Changes to a minibinder designed against ribonuclease VapC

The target was ribonuclease VapC from Myxococcota.

Target sequence: MIEFLDSSALVKRYVPEPGSALIRRLCASGEIAVSRVVFAEVAAAVARASREGGLTDDDRDRVLDQLADDVDAFQTIELRRAVVEATRPLVTRHPLRGYDAVQLASAMAIQGRGRSLRFWSADSRLVAAARSEGLRAQIPA

Starting binder: MESEISREDLDQAEKRTRKLARAAEEFRSRGGSRRAIRKLARRAEMAVEYLDKFDNSEARRLADDLRRILRALRRLLD

Computed backbone of the complex, before any changes:
Amino acid sequence: MIEFLDSSALVKRYVPEPGSALIRRLCASGEIAVSRVVFAEVAAAVARASREGGLTDDDRDRVLDQLADDVDAFQTIELRRAVVEATRPLVTRHPLRGYDAVQLASAMAIQGRGRSLRFWSADSRLVAAARSEGLRAQIPA
Amino acid sequence: MESEISREDLDQAEKRTRKLARAAEEFRSRGGSRRAIRKLARRAEMAVEYLDKFDNSEARRLADDLRRILRALRRLLD
């Protein structure tokens, strides 16, 4: 079983919030897959929180260092042409942001290669879209 | 200290530790790419980080086993 984490699920590894214990357990014991774009999205969210006064610069840098180290532990799906082209039908069927559609398309590409997969997102709209596309999908809690 | 670790989580951690140990020994005996070795090392680090949160003797023993595996993998990267 591959555990695919979107940006909102992955952030729970680094920032304590509801679902963090589950996400950290999945990272410790599971086979984790992410889109390449998740690293940019998490980094941007952390940097924004720091600029808005929600994190010290030291906490920001520690989280960004951890995220960079994690690259080697995850199966990362690259933003290739096939993934990008797969977003068009997804955004047509579902009211998704571009990067949400990229992450959903990336998960679908893994399942299309015959791997059993579970999709994780804190965004209930994205979870509903994933289920509509035939993925097993859950909100981390 | 974190909540108590479940029996299921300990069983999964033990299976992961055995898998990592076998893979590390394969790299030690036959070599492997630096990328593959770094991947295993990071996976072991994640498991240690998780297990260290619990006041549990089995979790500590598994974390110590993983630390030995980590040292062996890091030596292969030197």

All structures and binding effects described here were computed, not measured.

Binding was evaluated for Arg38His+Arg43Lys+Tyr50Asn, which was predicted to hurt it relative to the starting binder, the initial template. All three changes lay in the binder's second helix. Neither sequence could be placed reliably on the target, so contacts offered no explanation. The template was kept.

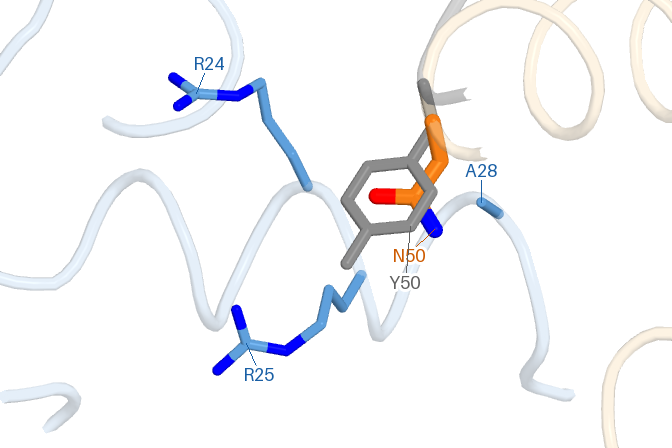
Tyr50Asn beside target Arg24, Arg25 and Ala28, with the old side chain gray, the new one orange and target residues blue. Throughout, dashed lines are the polar contacts of just the one model drawn; the discussion ignores those that don't recur across predictions.

Glu2Tyr was a probable wash for binding. It replaced an acid with an aromatic ring in the loop at the binder's N-terminus. The binding mode remained uncertain, and the change was not adopted.

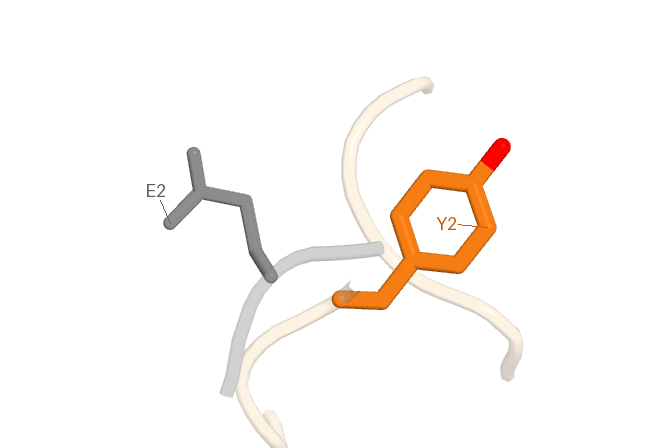
Glu2Tyr, with the old binder laid onto the new pose and no target residue close enough to draw.

Introduced into the second helix, Glu49Tyr compromised the predicted affinity. It removed a negative charge and added bulk, but with neither binder convincingly docked, the loss could not be traced to a contact. Glu49 was retained.

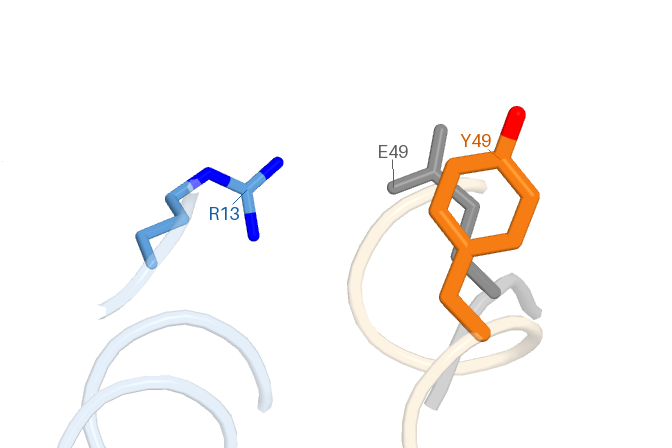
Glu49Tyr near target Arg13.

With Gln12Ala, predicted binding went up. The binder now took a defined position, in which Ala12, in the first helix, only grazed target Ser29. So light a contact hardly explained the gain. Alanine may have steadied the helix, or the loss of the longer polar side chain may have allowed a closer approach. This mutant became the template.

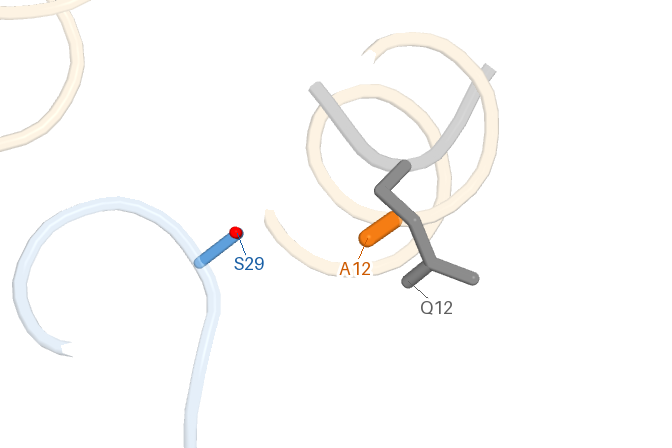
Gln12Ala near target Ser29.

In the predictions, Arg43Lys on its own was a neutral change. Binder Arg43 had hydrogen-bonded to the backbone of target Cys27 and Gly30 and rested against Ala73. Lysine kept only the Ala73 contact. Meanwhile, binder Arg42 settled against target Asp70, and binder Met46 against target Cys27 and Ala73, which may have offset the lost bonds. Arg43 stayed.

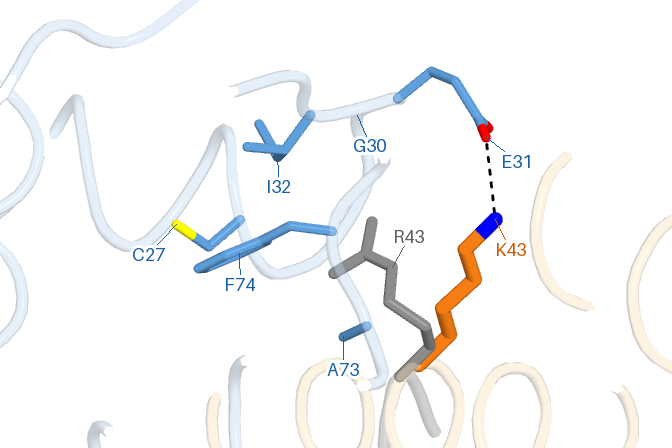
Arg43Lys among target Cys27, Gly30, Ala73 and Phe74.

Lys19Arg+Arg35His+Arg42Phe was predicted to hurt binding severely, and the mutant no longer docked reliably. In the template, Lys19 had no lasting target contact, and Arg35 lay near the like charge of target Arg36. Binder Arg42, though close to target Arg13, formed a salt bridge with Asp70 and lay against Asp69 and Ala73. A phenyl ring may have been ill suited to that charged patch, but its effect was not isolated. The template was unchanged.

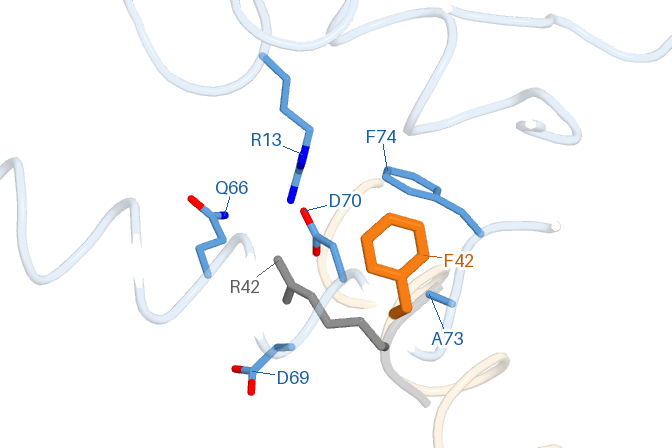
Arg42Phe among target Arg13, Asp69, Asp70 and Ala73.

Asp9His+Arg16Gln+Met46Arg was a probable large impairment of binding, again leaving no dependable model of the complex. Each original residue had touched the target: Asp9 formed a salt bridge with target Arg25, Arg16 met target Ser29 and hydrogen-bonded to the Gly30 backbone, and Met46 lay against target Asp70 and Phe74. Removing the acid opposite Arg25 and placing a charge against Phe74 were both plausible costs. None of the changes was kept.

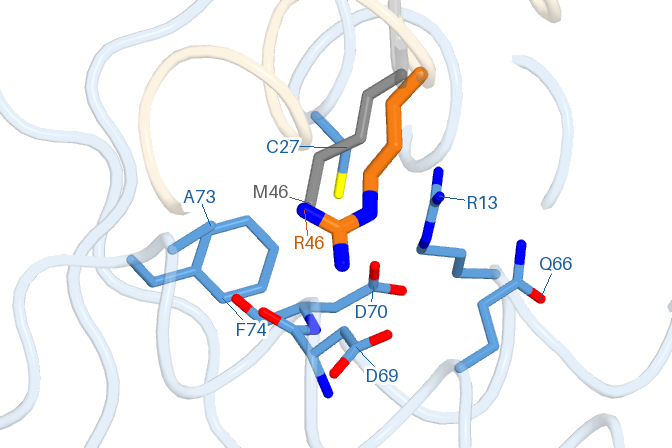
Met46Arg near target Arg13, Cys27, Asp70 and Phe74, with the mutant laid onto the earlier design's pose.

Introduced into the first helix, Ala13Leu greatly improved the predicted affinity. Binder Ala13 had only brushed target Ser29, whereas leucine fitted against both Ala28 and Ser29. These small residues on a target helix probably left room for a larger aliphatic side chain to bury more surface. The mutant became the template.

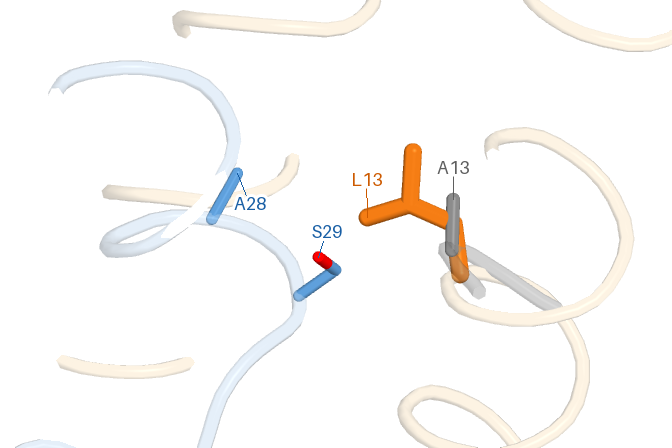
Ala13Leu against target Ala28 and Ser29.

When Lys39Ser+Met46Phe+Tyr50Glu was made, modelled binding went down. Binder Ser39 traded the lysine's contact with target Ala73 for a hydrogen bond to the Asp72 backbone. Phe46 kept the methionine's contacts with target Asp70 and Phe74 and also reached Arg13, Cys27 and Ala73. Glu50, like the tyrosine, lay across target Arg24, Arg25 and Ala28, and it added a salt bridge to Arg24. Binder Arg38 gained a salt bridge with target Asp72, but binder Arg43 lost its bond to the Gly30 backbone. The added contacts may not have repaid the loss of that bond and of the tyrosine's broad ring. The mutant was set aside.

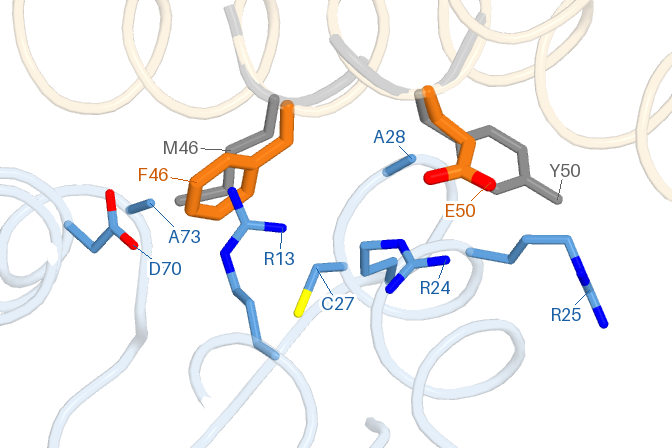
Met46Phe and Tyr50Glu among target Arg13, Arg24, Arg25, Cys27, Ala28, Asp70 and Ala73.

Leu20Phe+Ala44Val+Glu58Arg, one change in each binder helix, amounted to a predicted improvement. None of these positions held a steady target contact before or after, and binder Glu49 lost a salt bridge with target Arg13, so the contacts did not explain the result. The larger nonpolar side chains may have improved packing within the binder. All three changes entered the template.

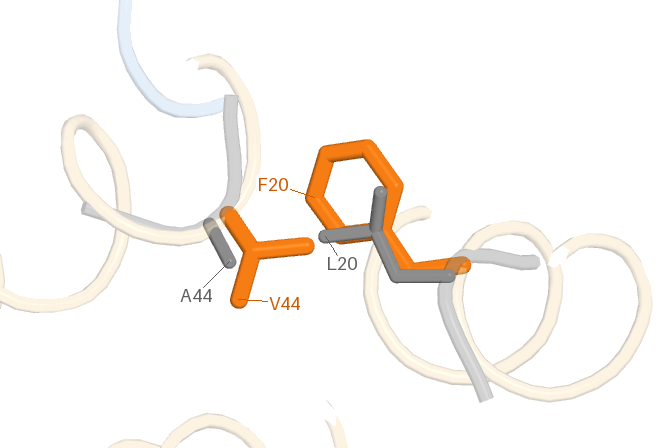
Leu20Phe and Ala44Val, with no target residue close enough to draw.

Binding was evaluated for Arg42Gln+Arg43Ser+Met46Leu, which was predicted to weaken it greatly. These neighbors on the second helix had supplied the salt bridge to target Asp70 (Arg42), hydrogen bonds to the target backbone at Cys27 and Gly30 (Arg43), and contacts with target Arg13, Asp70 and Phe74 (Met46). The mutant had no reliable placement. Altering so much of one face together was probably too disruptive, although no single change could be blamed. The template was retained.

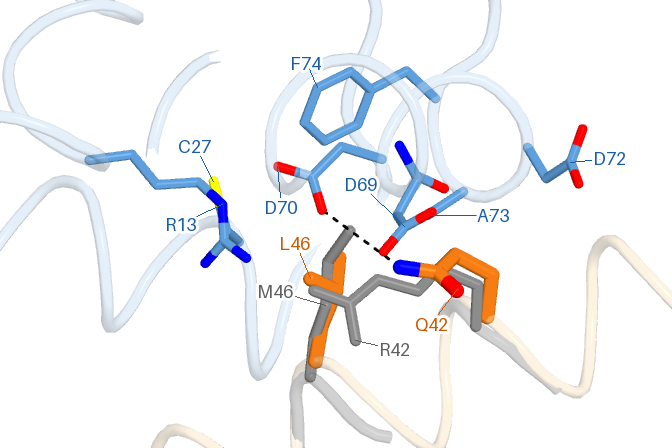
Arg42Gln and Met46Leu near target Arg13, Cys27, Asp70, Ala73 and Phe74.

Arg16Ala+Lys19Arg+Met46Ile was a probable improvement in binding. Binder Ala16 still touched target Ser29 but gave up the arginine's bond to the Gly30 backbone. One helical turn along, Arg19 hydrogen-bonded to the Ser29 backbone, which lysine had not done. Binder Ile46 kept the contact with target Phe74 and exchanged Arg13 and Asp70 for Cys27, a less polar partner, while binder Arg42 gained contact with target Asp69. Either the new hydrogen bond or the better nonpolar match could have contributed. The three changes were carried forward together.

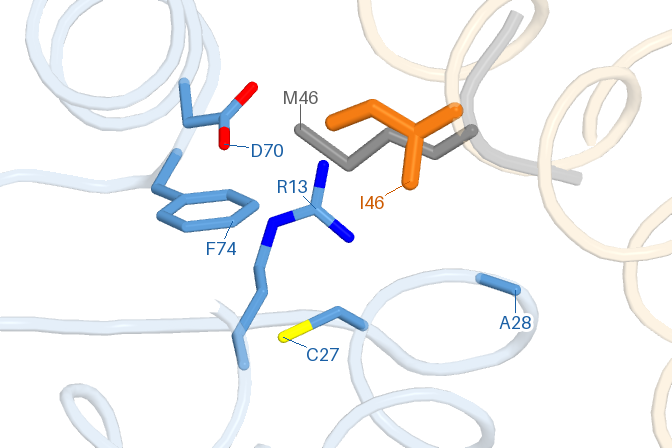
Met46Ile among target Arg13, Cys27, Ala28, Asp70 and Phe74.

Introduced together, Leu13Phe+Arg42Leu+Ala47Val severely compromised the predicted affinity and left the binding mode unresolved. Binder Leu13 had fitted against target Arg25, Ala28 and Ser29, and binder Ala47 had just reached Ala28. Enlarging both may have crowded that target helix. Leu42 also could not reproduce the arginine's salt bridge to target Asp70. These possibilities were not separated, and the template stood.

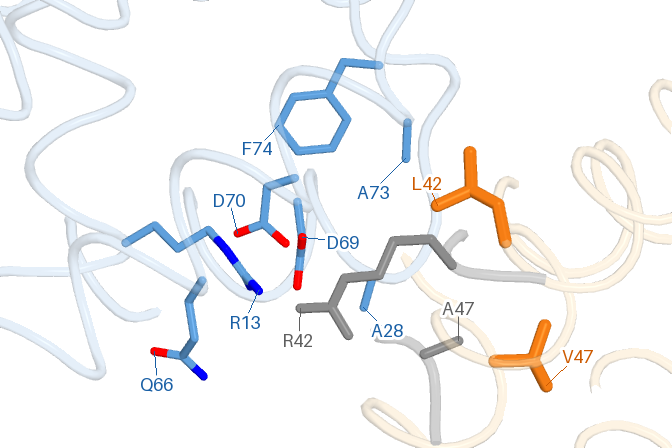
Arg42Leu and Ala47Val near target Arg13, Ala28, Asp69, Asp70 and Ala73, with the mutant laid onto the earlier design's pose.

With Arg19Ile+Phe20His+Glu49Ser, computed binding went down sharply. Isoleucine could not replace the hydrogen bond from binder Arg19 to the backbone of target Ser29. The faint contacts of Phe20 with target Ala28 and of Glu49 with target Arg13 also disappeared, although binder Ile46 now met Arg13. The lost bond may have mattered, as may a more polar ring at position 20 if that residue supported the binder's core. The mutant was discarded.

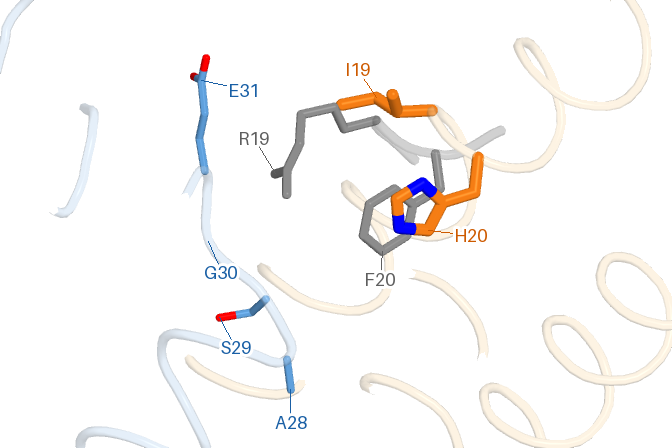
Arg19Ile and Phe20His near target Ala28, Ser29, Gly30 and Glu31.

Ile46Gln was a large predicted setback. Binder Ile46 had nestled against target Cys27 and Phe74, and glutamine abandoned both to form a hydrogen bond with Asp70. Because this change was made alone, it suggested that covering the nonpolar patch was worth much more than a polar bond beside it. Ile46 was kept.

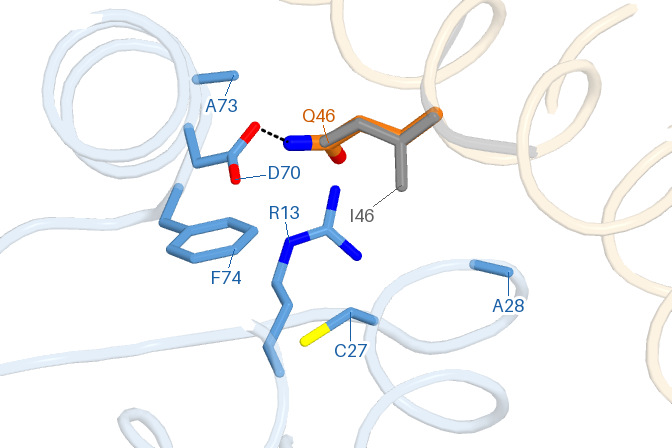
Ile46Gln among target Cys27, Asp70, Ala73 and Phe74.

Ala16Val was predicted to hurt binding. Valine touched target Ser29 as alanine had, but binder Arg19 lost its hydrogen bond to that residue's backbone. Binder Ile46 and Glu49 gained a contact and a salt bridge, respectively, with target Arg13. Since the much longer arginine had been accommodated at position 16, the likely difficulty was branching close to the main chain, which suits helices poorly and may have shifted the fit. Ala16 remained.

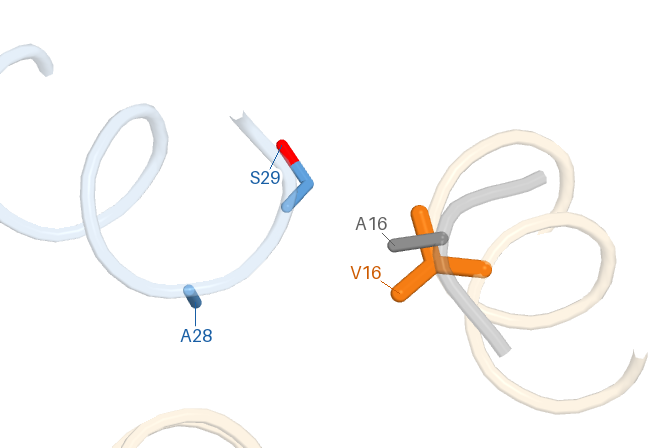
Ala16Val beside target Ala28 and Ser29.

Arg42Thr was a probable wash for binding. Threonine kept the contacts with target Asp69 and Ala73, losing both the salt bridge to Asp70 and the unfavorable proximity to Arg13. Binder Ile46 now touched target Arg13, and binder Glu49 formed a salt bridge with it. These effects may have cancelled. The Asp70 bridge thus appeared dispensable in this template, which argued against blaming its loss alone for the earlier declines with phenylalanine, glutamine or leucine here. Arg42 was retained.

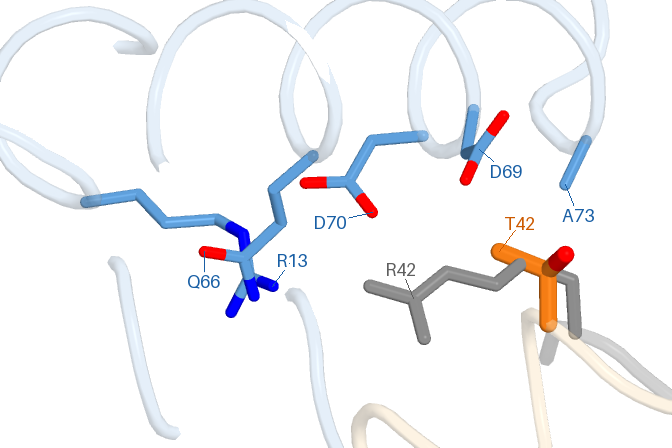
Arg42Thr among target Arg13, Asp69, Asp70 and Ala73.

Introduced into the first helix, Ala21Gly conserved the predicted affinity. Neither residue made a persistent target contact, and any cost of the more flexible glycine was not apparent. The change was not adopted.

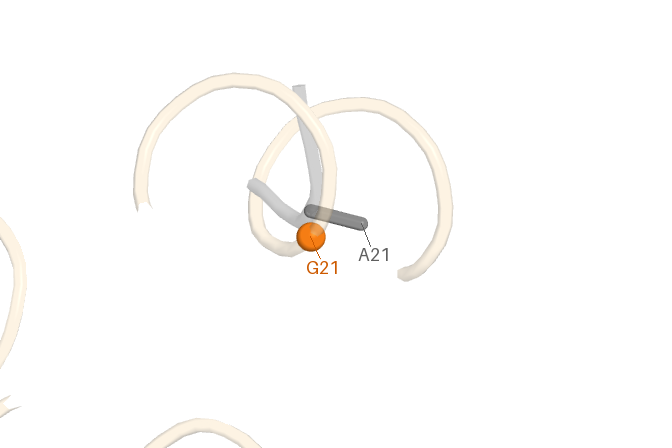
Ala21Gly, with no target residue close enough to draw.

The best design overall carried Gln12Ala+Ala13Leu+Arg16Ala+Lys19Arg+Leu20Phe+Ala44Val+Met46Ile+Glu58Arg. It was predicted to bind far better than the starting binder, through a confidently modelled interface.

Final binder: MESEISREDLDALEKATRRFARAAEEFRSRGGSRRAIRKLARRVEIAVEYLDKFDNSRARRLADDLRRILRALRRLLD

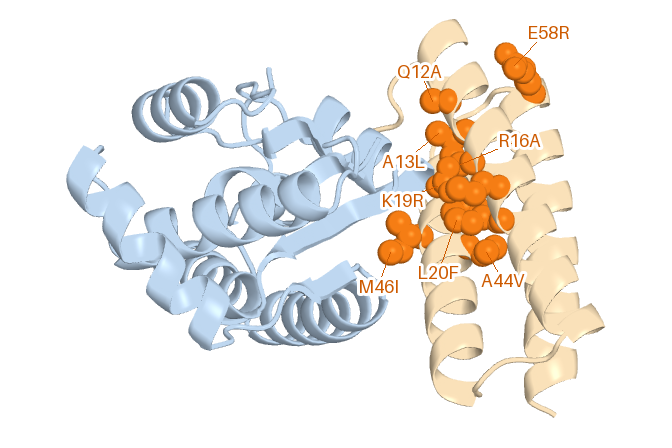
The final complex, with the target pale blue, the binder pale orange and side chains that differ from the start shown as orange spheres.

The predictions favored a binder that laid two helices across target Arg24 to Gly30 and the neighboring stretch from Asp69 to Phe74. The clearest preferences were aliphatic: leucine at binder position 13 against target Arg25, Ala28 and Ser29, and isoleucine at 46 against target Cys27 and Phe74. Alanine was favored over glutamine at 12 and over valine at 16, both near target Ser29.

Around these, the favored design paired Asp9 with target Arg25, laid Tyr50 across target Arg24, Arg25 and Ala28, and rested Lys39 on target Ala73, although none of these was tested alone. Arg19 and Arg43 donated hydrogen bonds to the target backbone at Ser29 and Gly30. Lysine had served about as well at 43 in an earlier template, and position 42, facing target Asp69 and Ala73, accepted arginine or threonine.

The predictions argued against a polar side chain at 46 and branching near the main chain at 16. Less firmly, because the evidence came from combined changes, they disfavored further bulk at 13 and 47 and the removal of both Arg42 and Arg43. Extra salt bridges or hydrogen bonds were not enough to raise predicted affinity when they came at the expense of nonpolar fit or bonds to the target backbone.